# Walking through a computed binder for a PadR-family regulator, mutation by mutation

The target was a PadR family transcriptional regulator from Bacteria, a member of a family of DNA-binding proteins that control gene expression. The binder was a 75-residue minibinder. Structures and outcomes alike were computed, not measured: each effect was inferred by comparing how a structure prediction model rated the interfaces.

Target sequence: MPKGDFLGEFELFVLLALVHLGEDAYGVTIRQEIERRTDRAVAIGAVYATLARLQDKGLVRHAISEPQPIQGGRARKCFTLTPAGDRALAHTTGMLARMMHGWRPRTQPR

Starting design: SYENYEPMQPFRALAKFHEELEELLRKKKRGEEDEESFEKAEKIEKALKELYEVGDEEDRLVVREFLEMVKEVKS

Modelled complex:
């Protein structure tokens, strides 16, 4: 595999947050989703820094959603996975699943 | 200024400010801060205040968090 396909842990969390959020993926909602799922405090600036790095790698794109009538017609700014982002996510999670095969934790996470 | 001839996406500016503020905090923790560090923090603060004035509600919430980092750098 090319060296450029490796995802860092937080990059992986951000990409997975995009998957969960769909059209609702904004800087603030991405932070909230990661915090909710991991119980880890997350600085909003870390999310933006990670999104910028992911965009530079071609794994995410930044788009303006269509205006919504209830929101006074203002466009929303959202992030989505690119096809390369989908492939990188599948590659990394596949490697993780293979490494986790057969492992069982001695206690359940809280 | 950032709406008219600033093609850079606003989140990328915030990403850059975050990385720069993190570096300044690391320098401060190591006792390595200097006049350039304070000047950089001042420039970032000015840019953040400009975003606060022209940004949407999400931008303003985000700017408040960044300004807390600036205070920590300057303290």
């Amino acid at each position: 595999m090319p060296k450029g396909d490796f995802l860092g842990e937080f990059e992986l969390f951000v990409l997975l947050a995009l998957v969960h959020l769909g059209e609702d993926a904004y800087g603030v909602t991405i932070r909230q989703e990661i915090e909710r799922r991991t119980d880890r405090a997350v600085a909003i600036g870390a999310v933006y820094a990670t999104l910028a790095r992911l965009q530079d790698k071609g794994l995410v794109r930044h788009a303006i959603s269509e205006p919504q009538p209830i929101q006074g017609g203002r466009a929303r700014k959202c992030f989505t996975l690119t096809p390369a982002g989908d492939r990188a996510l599948a590659h990394t999670t596949g490697m993780l699943a293979r490494m986790m095969h057969g492992w069982r934790p001695r206690t359940q996470p809280r | 200024s950032y709406e008219n001839y600033e093609p850079m996406q606003p989140f990328r500016a915030l990403a850059k400010f975050h990385e720069e503020l993190e570096e300044l905090l690391r320098k401060k923790k190591r006792g390595e801060e200097d006049e350039e560090s304070f000047e950089k923090a001042e420039k970032i603060e000015k840019a953040l205040k400009e975003l606060y004035e022209v940004g949407d509600e999400e931008d303003r919430l985000v700017v408040r968090e960044f300004l807390e980092m600036v205070k920590e750098v300057k303290s």

The starting design laid two of its helices against the target. From helix 1, the binder's Phe11 reached the target's Tyr48, Leu51, Ala52, Gln55, His62 and Phe79, while Leu14 and Ala15 also met Tyr48. Around them, Gln9 hydrogen-bonded to Gln55, Arg12 engaged Ala52, Gln55 and Asp56, His18 lay on Gly45 and Ala46, and Glu19 paired with Arg53. From helix 3, Glu58 held Val28, Val62 covered Ile44 and Tyr48, Glu65 engaged Arg31 and Ile44, and Phe66 sat on Ile44 and Gly45. Asp56, in a binder loop, and Asp59, in helix 3, both formed salt bridges with the target's Lys77.

Each variant below was compared with the best design so far, called the template.

1. Variant R12K -> predicted affinity loss. In helix 1, the template's Arg12 hydrogen-bonded to Gln55 and to the backbone of Ala52, packed against Ala52, and formed a salt bridge with the target's Asp56. Lys12 kept only the salt bridge. Lysine carries the same charge but has fewer groups for hydrogen bonding, which probably explains the loss. The template stayed as it was.

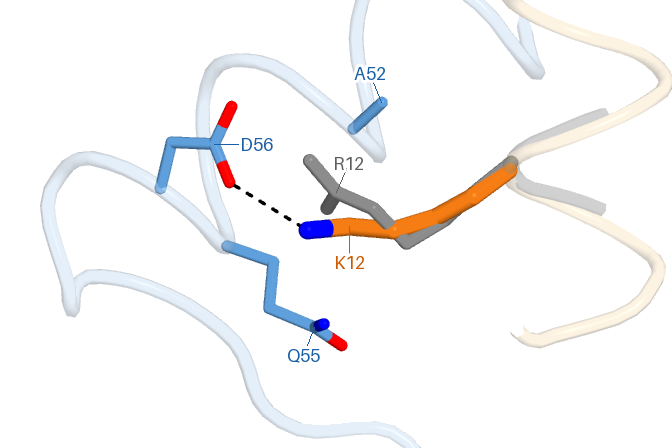
Close-up of R12K, with the old side chain in gray, the new one in orange and the target's Ala52, Gln55 and Asp56 in blue. In every panel, a dashed line is a polar contact in that particular model; some don't hold up in repeat predictions, and the text doesn't count them.

2. For the E65S variant, binding to the target probably deteriorated, and by a large margin. The template's Glu65, in helix 3, formed a salt bridge with the target's Arg31 and both hydrogen-bonded to the backbone of Ile44 and packed on that residue. Ser65 only grazed Ile44. Serine is short and uncharged, so it likely could not replace either polar contact. Elsewhere, the binder's Glu58 gained a hydrogen bond to Tyr48, but Arg12 lost its hydrogen bonds to Ala52 and Gln55. The template was kept.

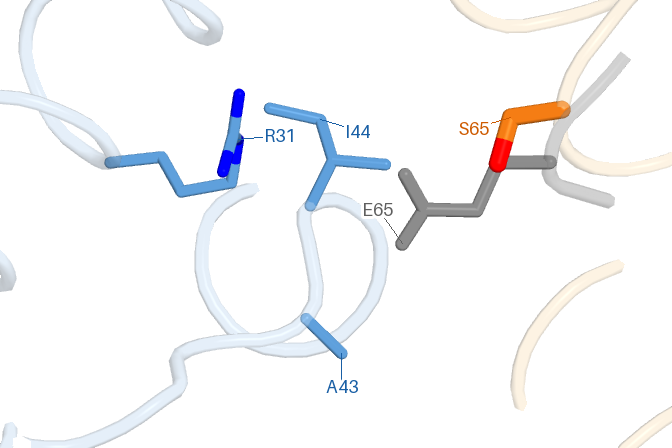
Close-up of E65S beside the target's Arg31, Ala43 and Ile44.

3. Effect on predicted affinity, E58Q + E65P: strongly detrimental. Both mutations fell in helix 3. Glu58 had hydrogen-bonded to the backbone of Val28 and packed on it, while Glu65 had held Arg31 and Ile44. The model could not place either new side chain reliably. Proline tends to disrupt helices, which may have contributed, but the pair does not show how much each mutation cost. The template did not change.

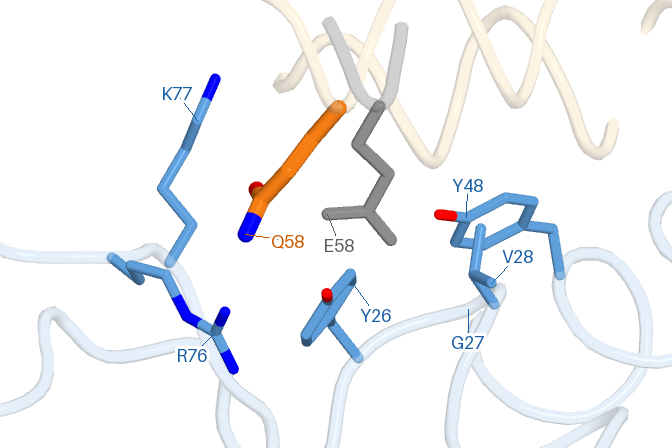
Close-up of E58Q, with the target's Tyr26, Gly27, Val28, Tyr48, Arg76 and Lys77.

4. The A15Q + E58Q variant's affinity for the target was estimated to be far lower than that of the template. Ala15, in helix 1, had packed on Tyr48 and Ala49; Glu58 had held Val28. Neither glutamine settled into a dependable position. At position 15, a longer, polar side chain probably suited the close contact poorly, though the share of the loss due to each mutation remained open. The template carried on unchanged.

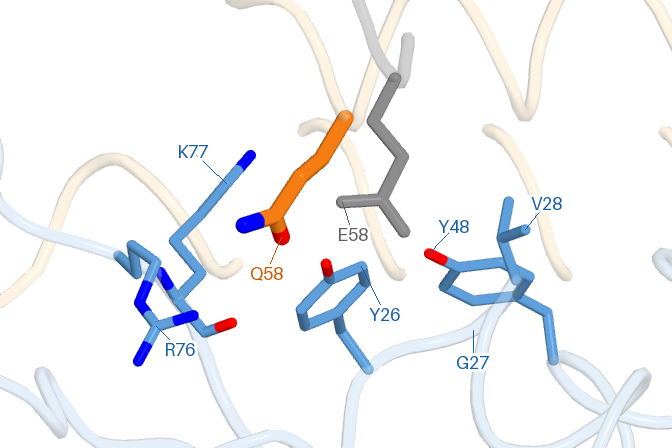
Close-up of E58Q in this variant, with the target's Tyr26, Gly27, Val28, Tyr48, Arg76 and Lys77.

5. The Y5I + R12E form of the binder was predicted to grip the target much less tightly. Residue 5, in a loop, had no steady target contact before or after. At position 12, Glu kept a hydrogen bond to Gln55 but lost the salt bridge with Asp56 and both contacts with Ala52. Placing a negative charge near the target's negative Asp56 was likely unfavorable. The binder's Gln9 also lost its hydrogen bond to Gln55, while Glu58 gained one to Tyr48. The two mutations were not separated, and the template remained in place.

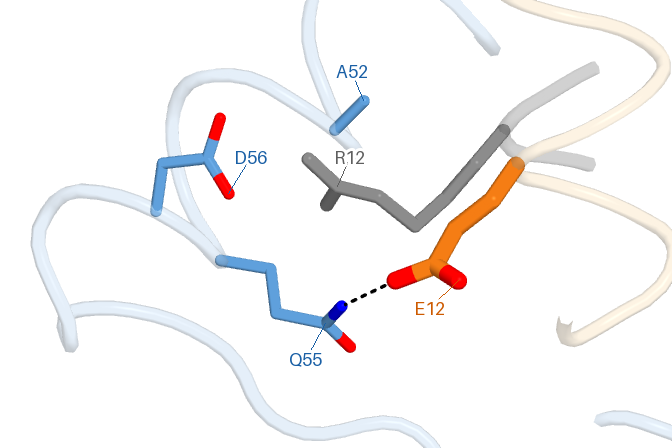
Close-up of R12E near the target's Ala52, Gln55 and Asp56.

6. Evaluated Q9N. This binder was predicted to bind more weakly than the template. Gln9, near the start of helix 1, had hydrogen-bonded to the target's Gln55; Asn9 hydrogen-bonded to His62 instead. Asparagine is the shorter of the two, which may be why it changed partner. The binder's Phe66 gained packing on Tyr48, but Ala15 lost its contact with Ala49. The mutation was not carried forward.

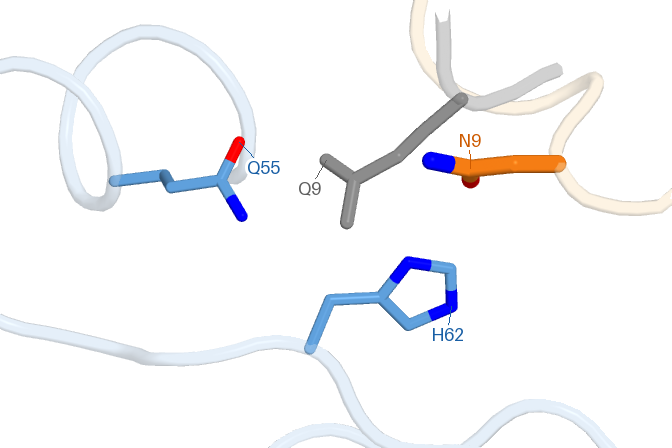
Close-up of Q9N with the target's Gln55 and His62.

7. Variant E19R + E58D -> large predicted affinity loss. In helix 1, Glu19 had formed a salt bridge with the target's Arg53; Arg19 held no steady contact, as might be expected when two positive charges face each other. In helix 3, Asp58 gave up Val28 but packed on Tyr26 and formed a salt bridge with Arg76. One site therefore lost its contact while the other exchanged partners, and the pair alone could not apportion the loss. The template stood.

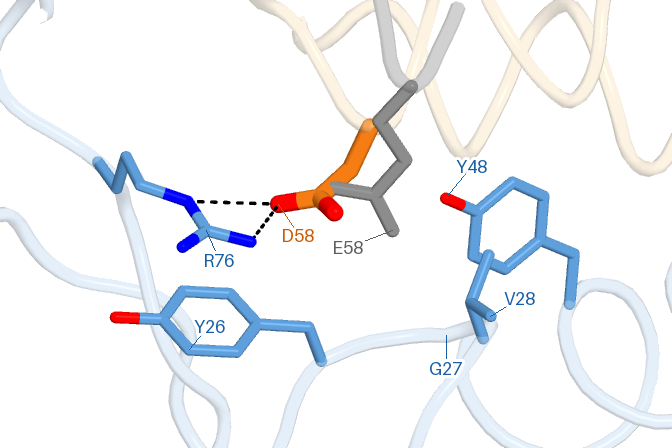
Close-up of E58D with the target's Tyr26, Gly27, Val28, Tyr48 and Arg76.

8. For the H18T variant, binding to the target probably deteriorated markedly. His18, in helix 1, had lain across the target's Gly45 and Ala46. Thr18 had no reliably modelled position. Threonine is smaller and lacks an aromatic ring, so it probably offered too little surface to cover these small residues. The template was retained.

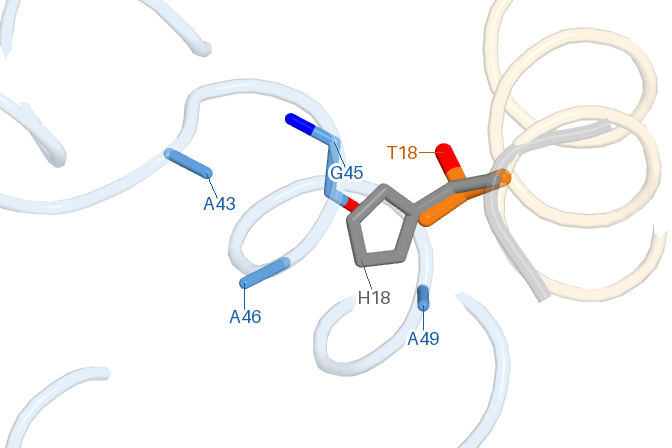
Close-up of H18T with the target's Ala43, Gly45, Ala46 and Ala49.

9. Effect on predicted affinity, A15L: strongly detrimental. The template's Ala15 sat against the target's Tyr48 and Ala49, in the middle of helix 1's contact surface. The model gave Leu15 no trustworthy placement. Leucine is also nonpolar, so its greater bulk is the likelier problem. The template kept Ala15.

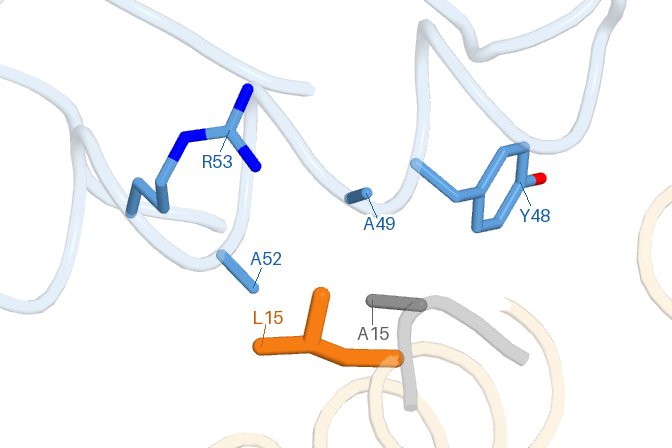
Close-up of A15L with the target's Tyr48, Ala49, Ala52 and Arg53.

10. The A15M variant's affinity for the target was estimated to be far lower than that of the template. The same contacts with Tyr48 and Ala49 were at stake, and Met15 could not be positioned with confidence either. Methionine is more flexible than leucine but still much larger than alanine, so size again seems the probable cause. The template was left alone.

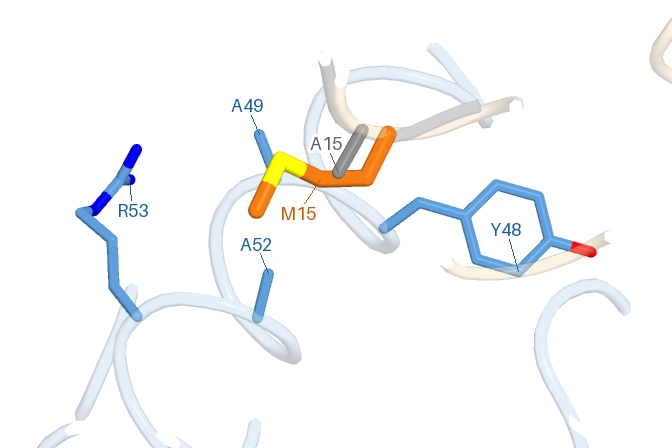
Close-up of A15M, with the variant laid onto the earlier design's pose, beside the target's Tyr48, Ala49, Ala52 and Arg53.

11. The E19Q + F66V form of the binder was predicted to grip the target less tightly. Gln19, lacking a charge, lost the salt bridge with Arg53. In helix 3, Phe66 had packed on Ile44 and Gly45, whereas the smaller Val66 made no steady contact. Arg12's hydrogen bond to Gln55 and the binder Asp56's salt bridge with Lys77 also disappeared. Reduced charge and reduced bulk may both have mattered, but the pair does not divide the blame. Neither mutation was carried forward.

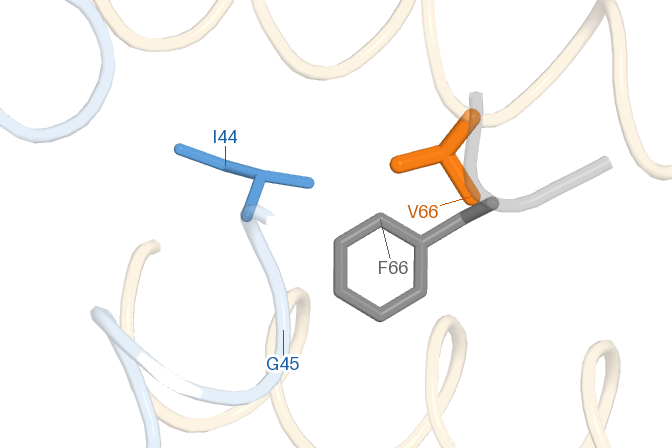
Close-up of F66V with the target's Ile44 and Gly45.

12. Evaluated A15S. This binder was predicted to bind much more weakly than the template. Ser15 still packed on Tyr48 but lost Ala49, and the binder's Arg12 lost its hydrogen bond to the backbone of Ala52. Serine is nearly as small as alanine, so bulk is an unlikely explanation here; its polar hydroxyl was probably a poorer match for this packed spot. The template was again unchanged.

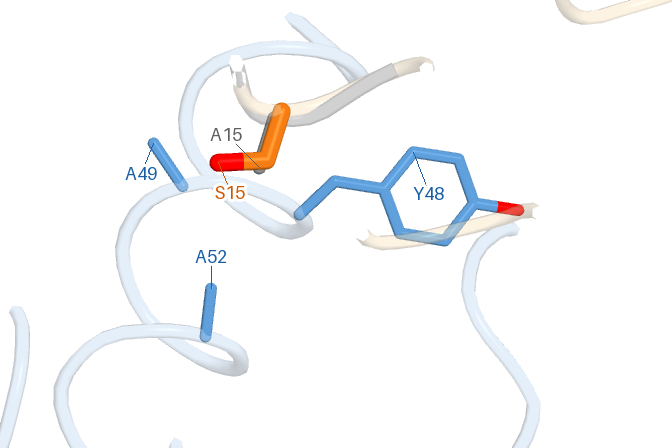
Close-up of A15S with the target's Tyr48, Ala49 and Ala52.

13. Variant E19L -> predicted affinity gain. Leu19 gave up Glu19's salt bridge with the target's Arg53 and packed on Ala49 instead. A nonpolar side chain suits an alanine surface, and this contact plausibly repaid the lost charge pair. Gln19, by contrast, had found no steady replacement contact. E19L was carried forward, so the new template had Leu at position 19.

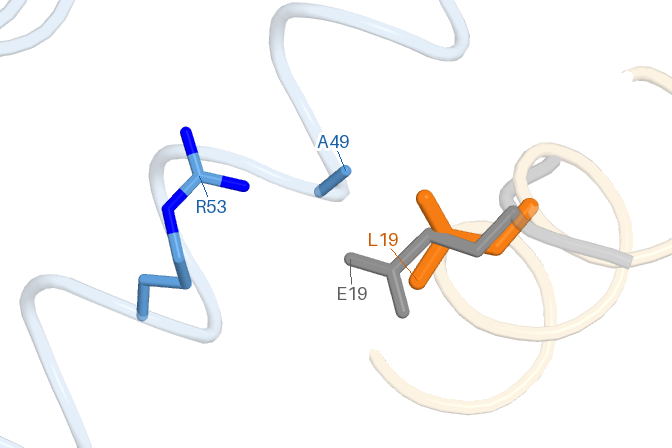
Close-up of E19L with the target's Ala49 and Arg53.

14. For the F11V + F66V variant, binding to the target probably deteriorated greatly. Phe11 had touched six target residues; Val11 packed only on Tyr48 and Lys77. Val66 again made no steady contact. The binder shifted in its pose: Pro7 gained packing on His62, Ile64 and Lys77, while Gln9 and Arg12 lost their hydrogen bonds. Valine's smaller, non-aromatic side chain probably filled less of the space at these sites, though the two effects cannot be separated. The template with Leu19 stayed.

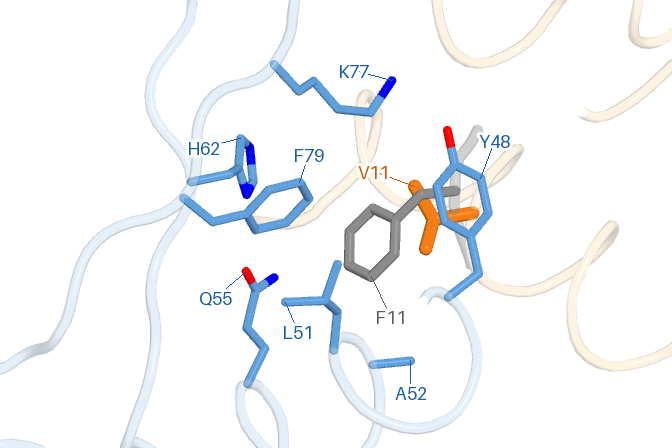
Close-up of F11V with the target's Tyr48, Leu51, Ala52, Gln55, His62, Lys77 and Phe79.

15. Effect on predicted affinity, P10I + L19E: beneficial. Residue 10, in helix 1, touched nothing steadily before or after. Glu19 regained the salt bridge with Arg53 in place of Leu19's packing on Ala49. The pose shifted, bringing the binder's Met8 onto His62, Lys77 and Phe79, while Gln9 lost its hydrogen bond to Gln55 and Phe11 lost contact with Gln55 and His62. Removing proline's backbone constraint may have helped the helix settle differently, but this comparison credits neither mutation alone. Both were carried forward into the new template.

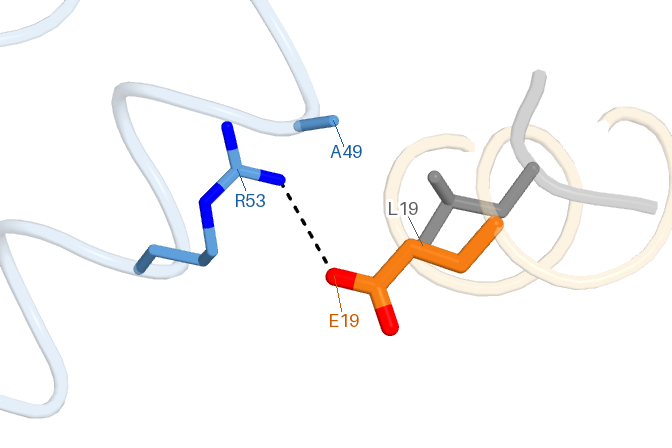
Close-up of L19E with the target's Ala49 and Arg53.

16. The E58D variant's affinity for the target was estimated to be close to that of the template. In this template, Glu58 hydrogen-bonded to Tyr48 and to the backbone of Gly27 and Val28, and packed on all three. Asp58 kept Val28 and the packing on Tyr48, and added a salt bridge with Arg76. The retained negative charge probably let a new partner offset the contacts lost. Smaller changes nearby included Met8 leaving Phe79 and Pro7 reaching Ile64. The template kept Glu58.

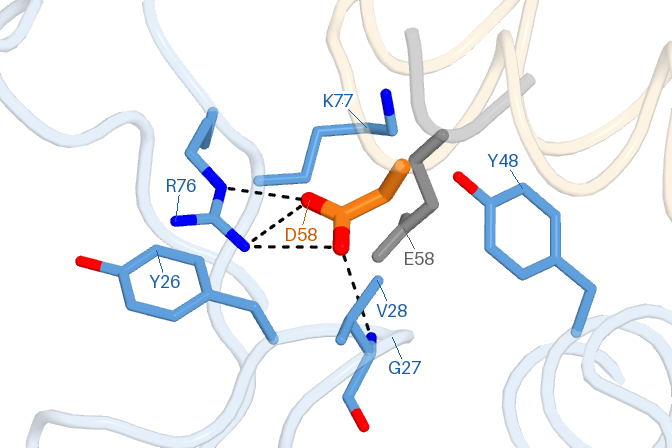
Close-up of E58D with the target's Tyr26, Gly27, Val28, Tyr48, Arg76 and Lys77.

17. The F66W form of the binder was predicted to grip the target less tightly. Trp66 still packed on Gly45, as Phe66 had. Around it, however, His18 lost Gly45 and Ala46, and Ala15 lost Tyr48, despite new packing by Glu58 on Ile44 and Val62 on Gly45. Tryptophan's larger ring system probably disturbed its neighbors. Phe66 stayed in the template.

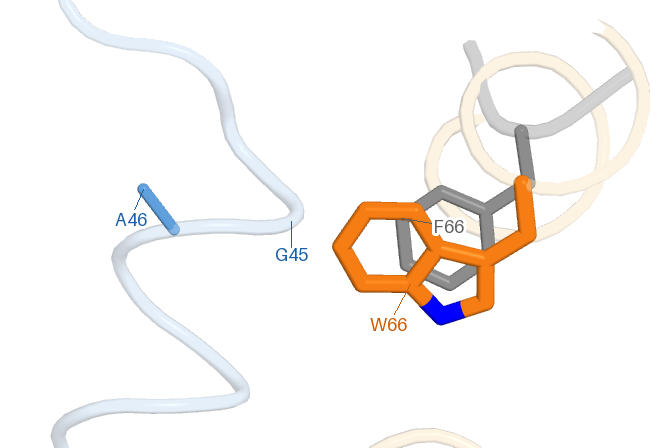
Close-up of F66W with the target's Gly45 and Ala46.

18. Evaluated R12M + D56E. This binder was predicted to bind more weakly than the template. Met12 packed on Ala52 but gave up Arg12's hydrogen bond to Gln55 and salt bridge with the target's Asp56. In the binder's loop, Glu56 merely brushed Ala75, Arg76 and Lys77, where Asp56 had formed a salt bridge with Lys77. Losing charge pairs at both sites is a reasonable explanation, with the shares unknown. The template was not altered.

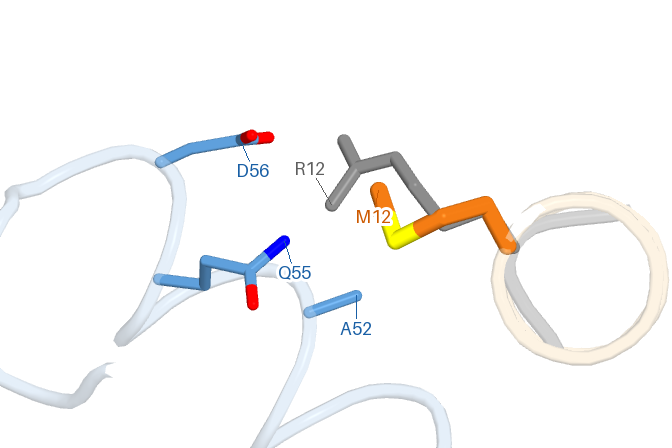
Close-up of R12M with the target's Ala52, Gln55 and Asp56.

19. Variant R12K -> predicted affinity parity. This mutation had looked unfavorable in the starting design, where Arg12 also engaged Ala52. In the present template, Arg12 held only Gln55 and Asp56, and Lys12 made just a slight contact with Gln55. Less may have depended on the arginine here, but the contacts do not fully explain the even result. Arg12 was kept.

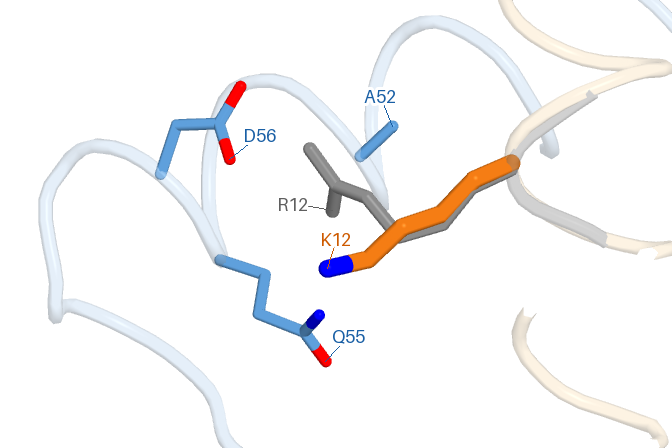
Close-up of R12K in the later template, with the target's Ala52, Gln55 and Asp56.

The best design overall was therefore the P10I + L19E variant. Because L19E restored the original glutamate, it differed from the starting design only by P10I, and it was predicted to bind far more strongly. That comparison isolates P10I as the source of the computed gain, even though Ile10 itself made no steady contact.

Final design: SYENYEPMQIFRALAKFHEELEELLRKKKRGEEDEESFEKAEKIEKALKELYEVGDEEDRLVVREFLEMVKEVKS

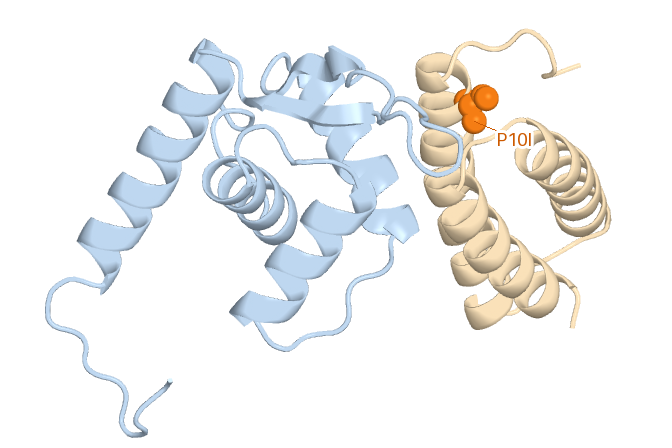
The whole final complex, with the target in pale blue, the binder in pale orange and the side chain that differs from the start shown as orange spheres.

What does this target want from a binder? The predictions favor a helix laid along the target's helical stretch from Ile44 to Asp56, with a second helix bracing it. The clearest lesson is at binder position 15, against Tyr48: the side chain should be small and nonpolar. Leucine, methionine and serine each failed there alone in the predictions, so both bulk and added polarity are best avoided.

Position 18 favored histidine over threonine for covering Gly45 and Ala46. Position 66 favored phenylalanine: tryptophan alone was worse, and valine appeared only in losing pairs. Position 11 appears to need a broad aromatic side chain among Tyr48, Leu51, Ala52 and Phe79, although its one test also changed position 66.

Charge matters around this core. Glu65 should stay long and acidic to reach the backbone near Ile44, since serine cost a great deal. At position 58 an acidic residue is favored; aspartate matched glutamate in the later template, while glutamine was tried only in losing pairs. At position 12 a positive charge suits the target's Asp56, with arginine the safer choice, because lysine's result depended on the template. Glutamate and methionine there are doubtful, but neither was tested alone. Binder Asp56 and Asp59 suit Lys77, though Asp59 was never varied and Asp56 only in a pair.

Position 19 was adaptable: leucine packing on Ala49 and glutamate pairing with Arg53 both appeared in improved designs, while arginine and glutamine occurred only in losing pairs. At position 9, glutamine was favored over asparagine, yet its hydrogen bond to Gln55 was not essential, since the better pose lacked it. Finally, position 10 shows that a residue without steady contacts can still matter: replacing its proline with isoleucine accompanied a shift that brought Met8 onto the target.